Researcher: The target is a PIN family toxin component of a toxin-antitoxin system from Nitrospirota.

Target sequence: MKVVIDCNIFISAGLNRGTCRDLIYELIEHHTVYFSPEIIEEYTVVINRPKFQKVPAFNLILQDLGTVAIIVKPVQLSFKLADPNDETYLATALTAKANVIITGNKKHFPLDEYEGVKILSPREFLDLL

Starting minibinder: MKKLPFKEAHREAFAFIDEKIAEGSPKIGEEVVELIKERLSDKQQQYYLAAMSLGVLRGALENGKITKEEFEKAKKVIKEFMKELEQ

Modeller: All structures and binding outcomes here come from computation, not experimental measurement.

Researcher: The first step changes the binder's glycine 55 to glutamate. Do the predictions make it worth pursuing?

Modeller: No, it is predicted to bind worse. Gly55, in helix 3, only grazes the target's Glu41, Thr44 and Val45. Glutamate rests against Thr44 and gains a backbone hydrogen bond with Asn48, but brings negative charge close to Glu41. The binder's Ala51, Leu54 and Arg58 also lose packing, suggesting crowding as well as repulsion.

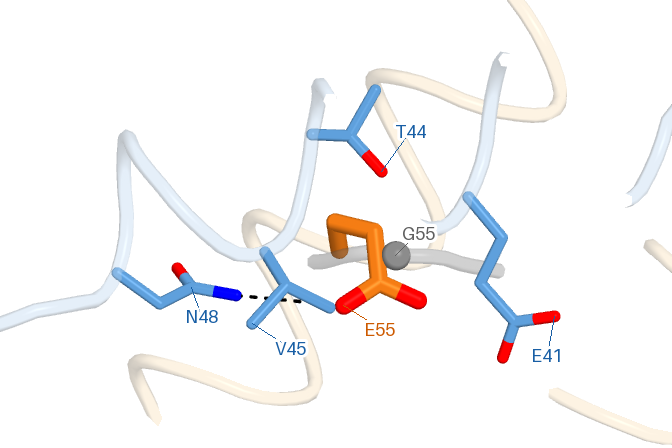
Glycine 55 to glutamate near target Glu41, Thr44, Val45 and Asn48, with the old residue gray, the new one orange and the target blue. Here and below, any dashes link polar atoms that lie close in one sampled model; a bond that most other predictions lack is treated as absent in the text.

Researcher: Up, down or flat: predicted binding after alanine 51 to glutamine?

Modeller: Sharply down. Ala51, in helix 3, nestles against the target's Pro37 and Ile40, and glutamine leaves no dependable binding arrangement. A longer, polar side chain probably fits poorly against that close, nonpolar surface.

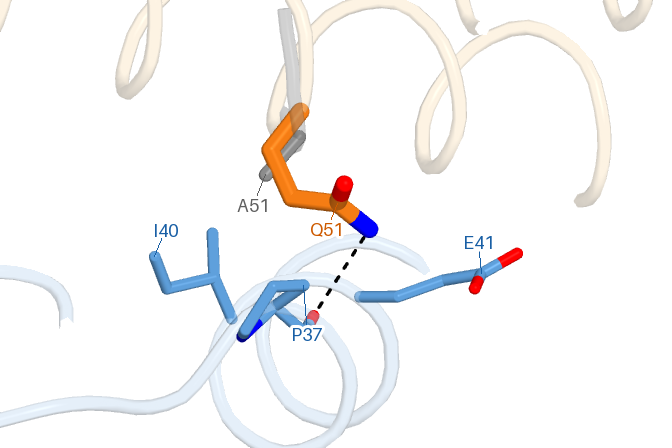
Alanine 51 to glutamine beside target Pro37, Ile40 and Glu41.

Researcher: With arginine 58 to histidine and asparagine 63 to phenylalanine, would the binder lose grip?

Modeller: Yes, its modelled grip loosens greatly, and its placement becomes uncertain. Arg58 lies against the target's Glu41 and Val45, forming a salt bridge with Glu41 that shorter, mostly neutral histidine would struggle to keep. The binder's Asn63 only brushes the target's Asn48, Pro50 and Gln53. Either helix 3 mutation could be responsible.

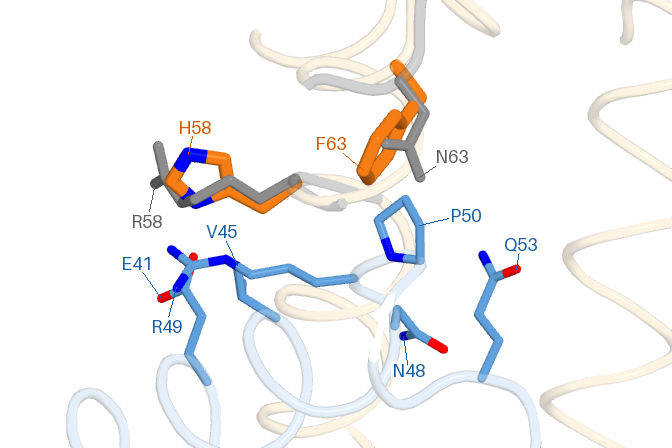
Arginine 58 to histidine and asparagine 63 to phenylalanine, with target Glu41, Val45, Asn48, Pro50 and Gln53.

Researcher: Which way does affinity shift with tyrosine 48 to glutamine plus glutamate 86 to tryptophan?

Modeller: Downward, by prediction. Tyr48, in helix 3, covers the target's Ile40, Leu65, Gly66 and Ile71 and hydrogen-bonds to the backbone of Leu62. Glutamine keeps only Gly66 and Ile71. In helix 4, Glu86 rests on the target's Lys73, which tryptophan hardly reaches. Both sites lose contact, so I cannot divide the blame.

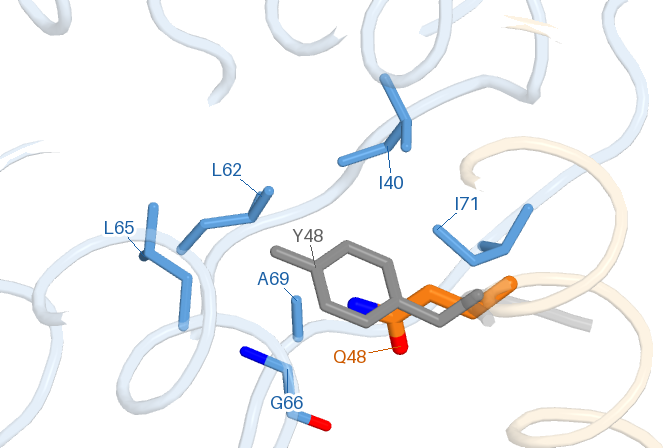
Tyrosine 48 to glutamine among target Ile40, Leu62, Leu65, Gly66 and Ile71.

Researcher: Does phenylalanine 6 to tyrosine, with glutamate 86 to aspartate, do anything to binding?

Modeller: Yes, it weakens predicted binding severely, leaving no reliable fit. Phe6, in helix 1, lies across the target's Gln63, Gly66 and Thr67. An added hydroxyl might be awkward there, or the shorter aspartate might fall short of the target's Lys73. This step cannot separate the two.

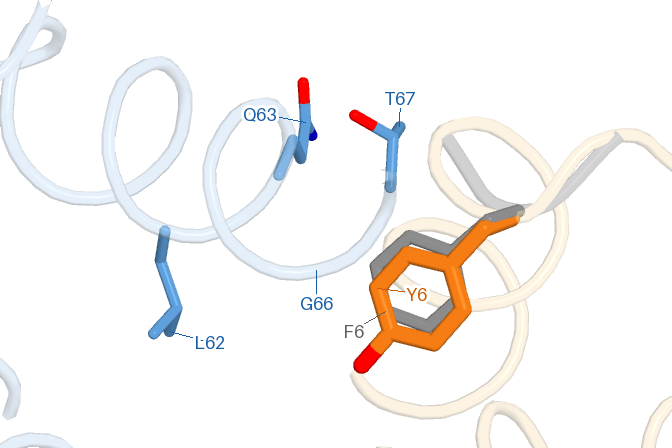
Phenylalanine 6 to tyrosine, overlaid on the parent's pose, with target Leu62, Gln63, Gly66 and Thr67.

Researcher: Should phenylalanine 6 to histidine, alone, count as a gain of binding?

Modeller: No, it is expected to lose binding, and its position on the target is unresolved. Histidine is still aromatic but smaller and more polar, so the patch around the target's Gly66 seems to prefer a nonpolar ring.

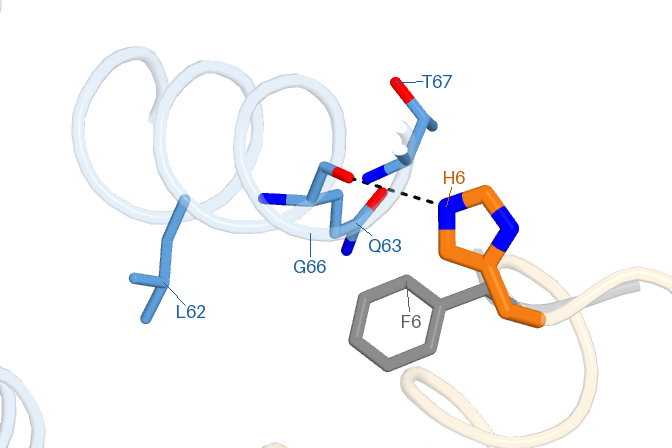
Phenylalanine 6 to histidine beside target Leu62, Gln63, Gly66 and Thr67.

Researcher: Is glutamine 46 to alanine worth pursuing for binding?

Modeller: Yes, it is predicted to bind better, and it joins the parent sequence. Neither residue at this helix 3 position makes lasting contact with the target. Elsewhere, the binder's Tyr48 picks up the target's Phe35, while Phe6 loses the target's Thr67. The contacts offer no clear explanation, though alanine may help by favoring the helix.

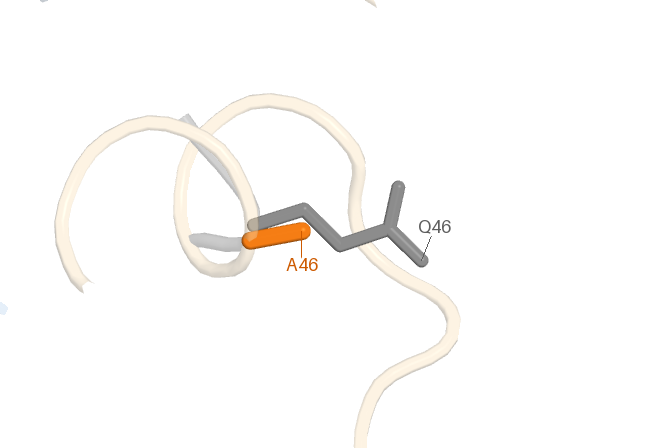
Glutamine 46 to alanine, with no target residue near enough to draw.

Researcher: Up, down or flat after alanine 51 to asparagine and methionine 82 to tyrosine?

Modeller: Far down in the prediction. Asn51 still meets the target's Pro37 and Ile40, but puts a polar amide against them. In helix 4, tyrosine gives up Met82's contact with Pro37. The binder's Phe6 and His10 gain contacts while its Phe14 and Asn63 lose some. Poorer packing around Pro37 is a plausible cause, through either mutation.

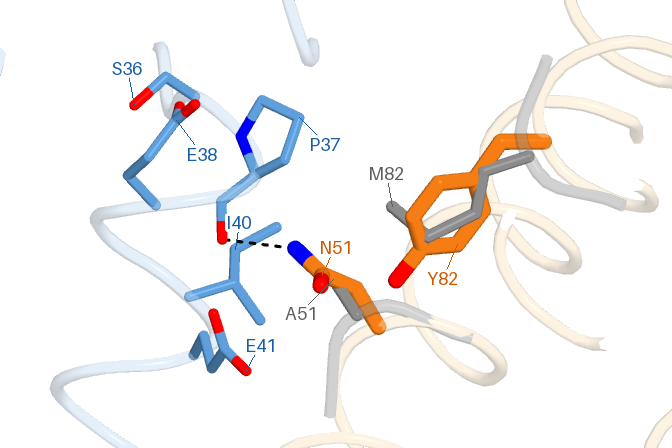
Alanine 51 to asparagine and methionine 82 to tyrosine, with target Pro37, Glu38, Ile40 and Glu41.

Researcher: Would tyrosine 48 to arginine cost the binder its grip?

Modeller: Yes, the computed grip is much looser. Arginine hydrogen-bonds to the target backbone at Gly66, Thr67 and Ala69, but abandons tyrosine's packing against Phe35, Ile40 and Leu65 and its bond to Leu62. New hydrogen bonds apparently cannot replace a ring filling this hydrophobic site.

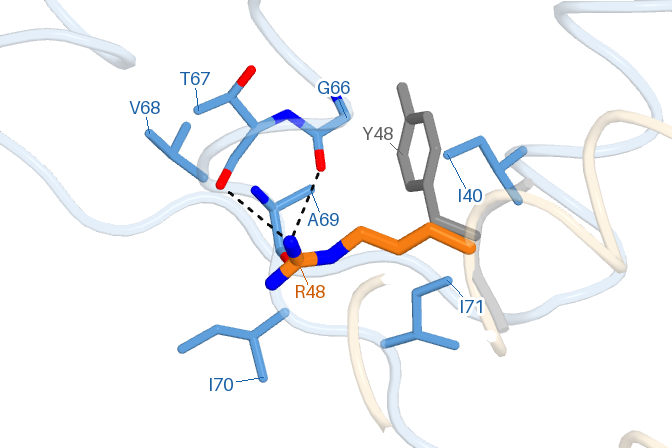
Tyrosine 48 to arginine among target Ile40, Gly66, Thr67, Ala69 and Ile71.

Researcher: Predict the direction of affinity for glycine 55 to proline.

Modeller: Steeply downward, with no trustworthy complex predicted. Proline lacks the backbone hydrogen a helix needs, and adds bulk where glycine passes close to the target's Glu41, Thr44 and Val45. Either effect could unseat helix 3.

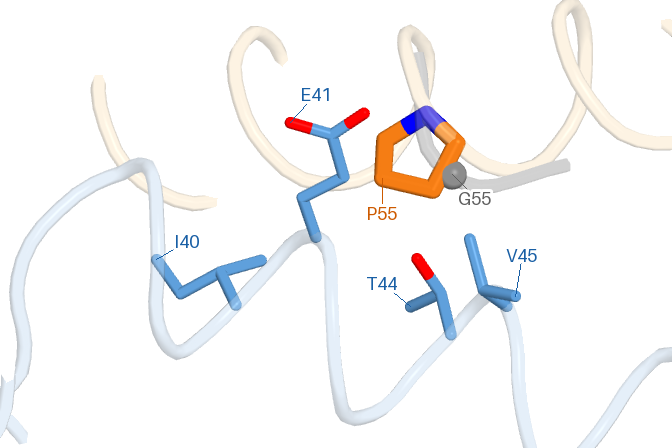
Glycine 55 to proline facing target Ile40, Glu41, Thr44 and Val45.

Researcher: Do histidine 10 to methionine and valine 56 to alanine affect binding at all?

Modeller: Yes, they strengthen predicted binding, and both enter the parent sequence. In helix 1, Met10 keeps histidine's packing on the target's Leu62 and Gln63 and extends to Asn59, while Phe6 regains the target's Thr67. Position 56, in helix 3, only skims the target's Thr44 and Asn48 either way. Flexible, nonpolar methionine may suit Leu62, and alanine may steady the helix, but neither is tested alone.

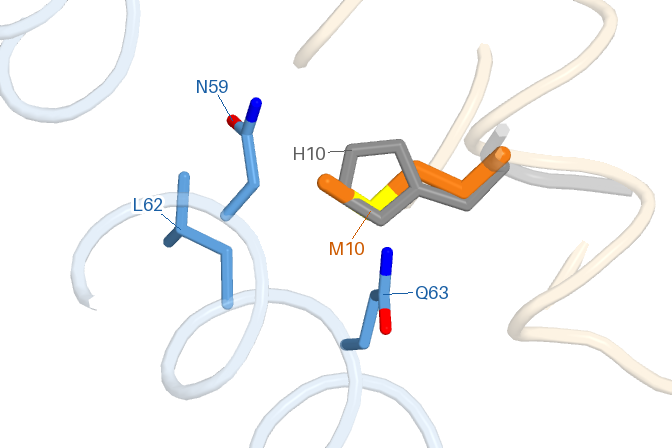
Histidine 10 to methionine beside target Asn59, Leu62 and Gln63.

Researcher: Is methionine 52 to alanine a gain-of-binding mutation?

Modeller: Yes, a predicted gain, so the parent sequence takes it too. Met52, in helix 3, presses against the target's Ile40 and Leu62, whereas alanine makes only glancing contact with Ile40 and Thr44. In helix 1, Phe14 now packs against the target's Leu62 and Arg11 against Gln63, although Lys7 and Met10 give up some packing. Removing bulk may let helix 1 settle more favorably.

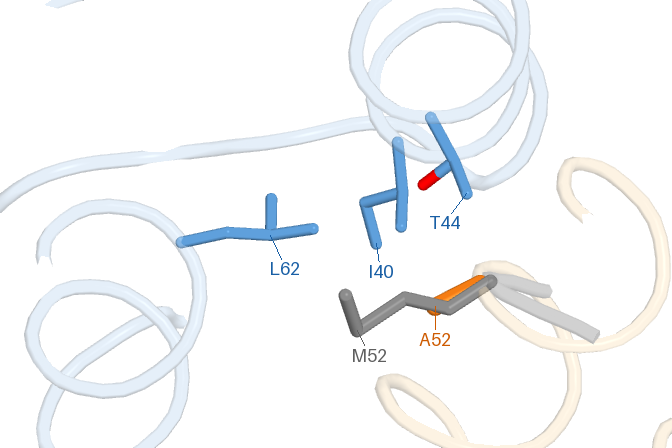
Methionine 52 to alanine near target Ile40, Thr44 and Leu62.

Researcher: Is phenylalanine 6 to aspartate worth pursuing?

Modeller: No, it is predicted to bind far worse. Aspartate holds none of the ring's contacts with the target's Gln63, Gly66 and Thr67. The binder's Lys7 also loses packing, and Arg11 its hydrogen bond to Gln63. Together with the histidine result, this suggests that the nonpolar ring anchors helix 1.

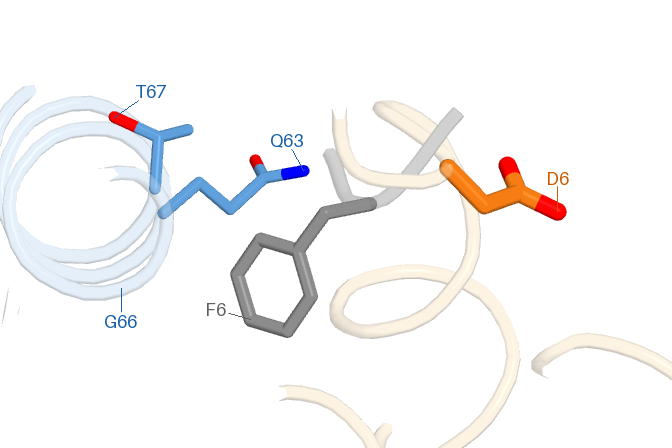
Phenylalanine 6 to aspartate near target Gln63, Gly66 and Thr67.

Researcher: Up, down or flat for alanine 51 to arginine with glycine 55 to isoleucine?

Modeller: Heavily down by prediction, with no convincing docked arrangement. Both mutations enlarge small residues facing the target helix that runs from Pro37 through Val45. Crowding would fit the earlier results at both positions, though their shares here are unknown.

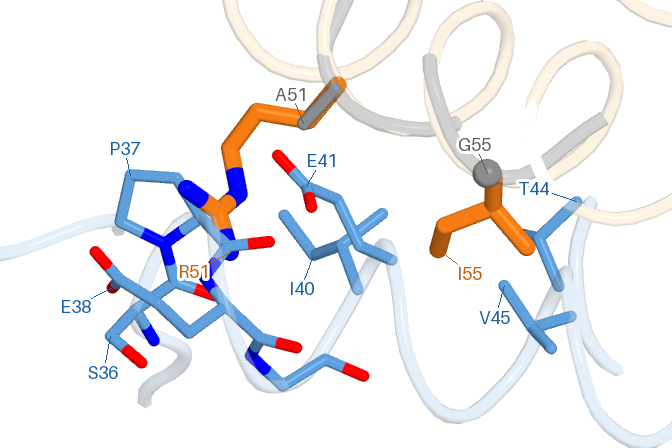
Alanine 51 to arginine and glycine 55 to isoleucine, overlaid on the parent's pose, with target Pro37, Ile40, Glu41, Thr44 and Val45.

Researcher: Would lysine 7 to asparagine plus tyrosine 48 to leucine loosen the grip?

Modeller: Yes, greatly in the model, and the binder shifts position. Lys7's salt bridge to the target's Asp64 disappears, as do Tyr48's broad packing and hydrogen bonds to the target backbone. Asn7 instead meets the target's Glu41, and Leu48 its Thr44. Losing both holds together may be what lets the binder move.

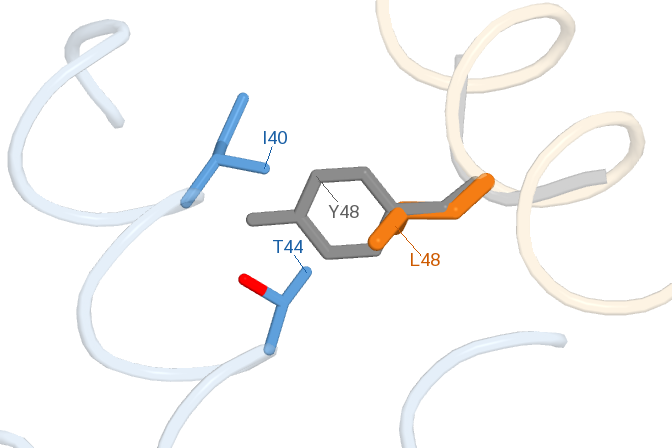
Tyrosine 48 to leucine, with the old binder overlaid on the new pose, near target Ile40 and Thr44.

Researcher: Where does affinity go with tyrosine 47 to tryptophan and glycine 55 to leucine?

Modeller: Strongly downward in the prediction, with no secure placement. Tyr47, in helix 3, spans the target's Pro37 and Ile71, and tryptophan may be too large there. But every replacement of Gly55 so far accompanies a loss, so leucine alone might explain it.

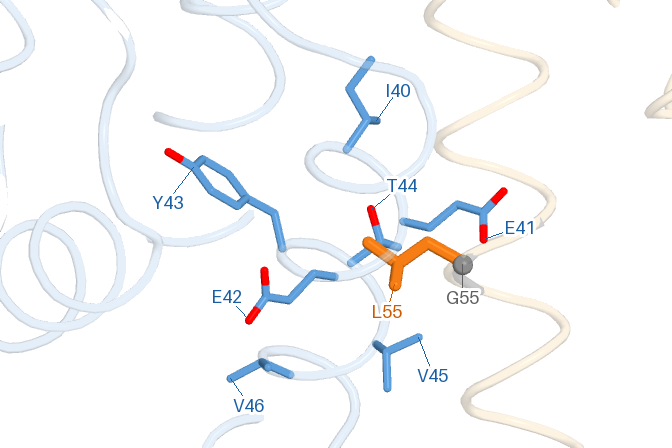
Glycine 55 to leucine, overlaid on the parent's pose, facing target Ile40, Glu41, Thr44 and Val45.

Researcher: Does glutamine 45 to methionine do anything to binding?

Modeller: Not really, it is predicted to be about neutral, so the parent sequence keeps glutamine. Gln45, in helix 3, just skirts the target's Gly66 and Thr67. Methionine does pack against Thr67, but that contact seems too peripheral to matter.

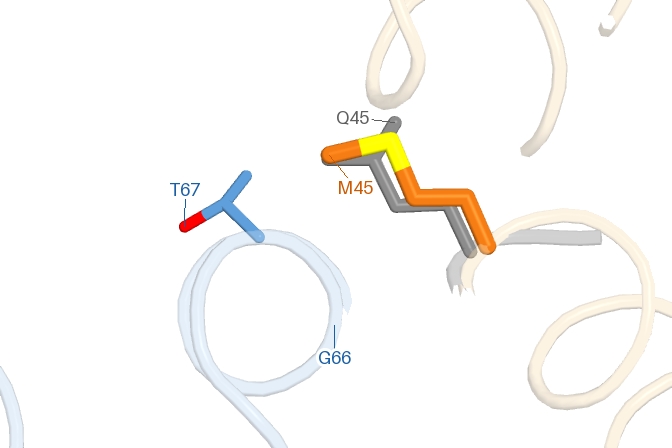
Glutamine 45 to methionine beside target Gly66 and Thr67.

Researcher: Should tyrosine 48 to leucine with leucine 54 to methionine count as a gain?

Modeller: No, it is a large predicted loss. Leu48 retains the target's Ile40, Gly66 and Ile71, but misses Leu65 and Ala69 and has no hydroxyl to bond with the backbone. Nearby in helix 3, Met54 largely loses leucine's contact with the target's Glu41, and the binder's Arg11 and Phe14 also lose contacts. Hydrophobicity alone may not suffice at position 48, though the second mutation clouds that inference.

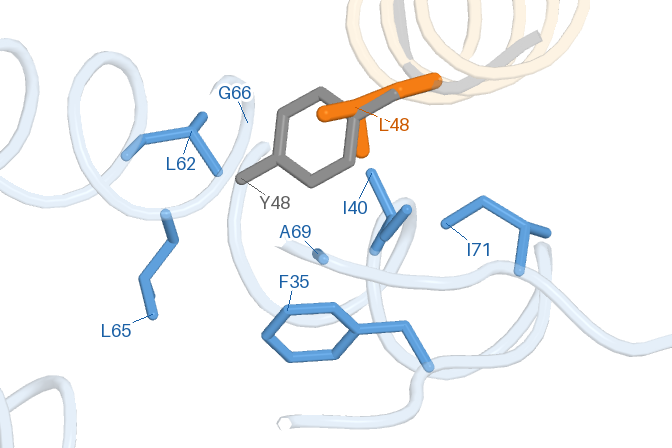
Tyrosine 48 to leucine among target Ile40, Leu62, Leu65, Gly66, Ala69 and Ile71.

Researcher: Which design comes out best?

Modeller: The one carrying glutamine 46 to alanine, histidine 10 to methionine, valine 56 to alanine and methionine 52 to alanine. It is predicted to bind far better than the start, with a confidently modelled interface.

Final sequence: MKKLPFKEAMREAFAFIDEKIAEGSPKIGEEVVELIKERLSDKQQAYYLAAASLGALRGALENGKITKEEFEKAKKVIKEFMKELEQ

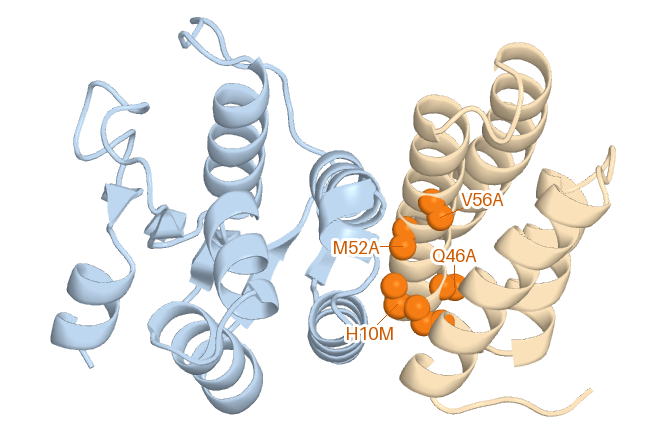
The final complex, with the target pale blue, the binder pale orange and side chains that differ from the start as orange spheres.

Researcher: What does this target want from a binder?

Modeller: The predictions favor tyrosine at binder position 48, filling the site lined by the target's Ile40, Leu65 and Ile71 while hydrogen-bonding to the backbone of Leu62 and Gly66. They also favor a nonpolar ring at position 6, over the target's Gly66 and Thr67, with the binder's Met10 and Phe14 against the target's Leu62.

Helix 3 does best with small residues at Ala51, Ala52 and Gly55, and the preferred design also has alanine at 46 and 56. Around this core, the binder's Tyr47 and Met82 cover the target's Pro37, and its Lys7, Glu62 and Glu86 form salt bridges with the target's Asp64, Arg49 and Lys73, though none of these is tested alone.

The predictions argue against bulk at 51 or 55, proline at 55, negative charge beside the target's Glu41, polar replacements for Phe6, and trading away the ring of Tyr48.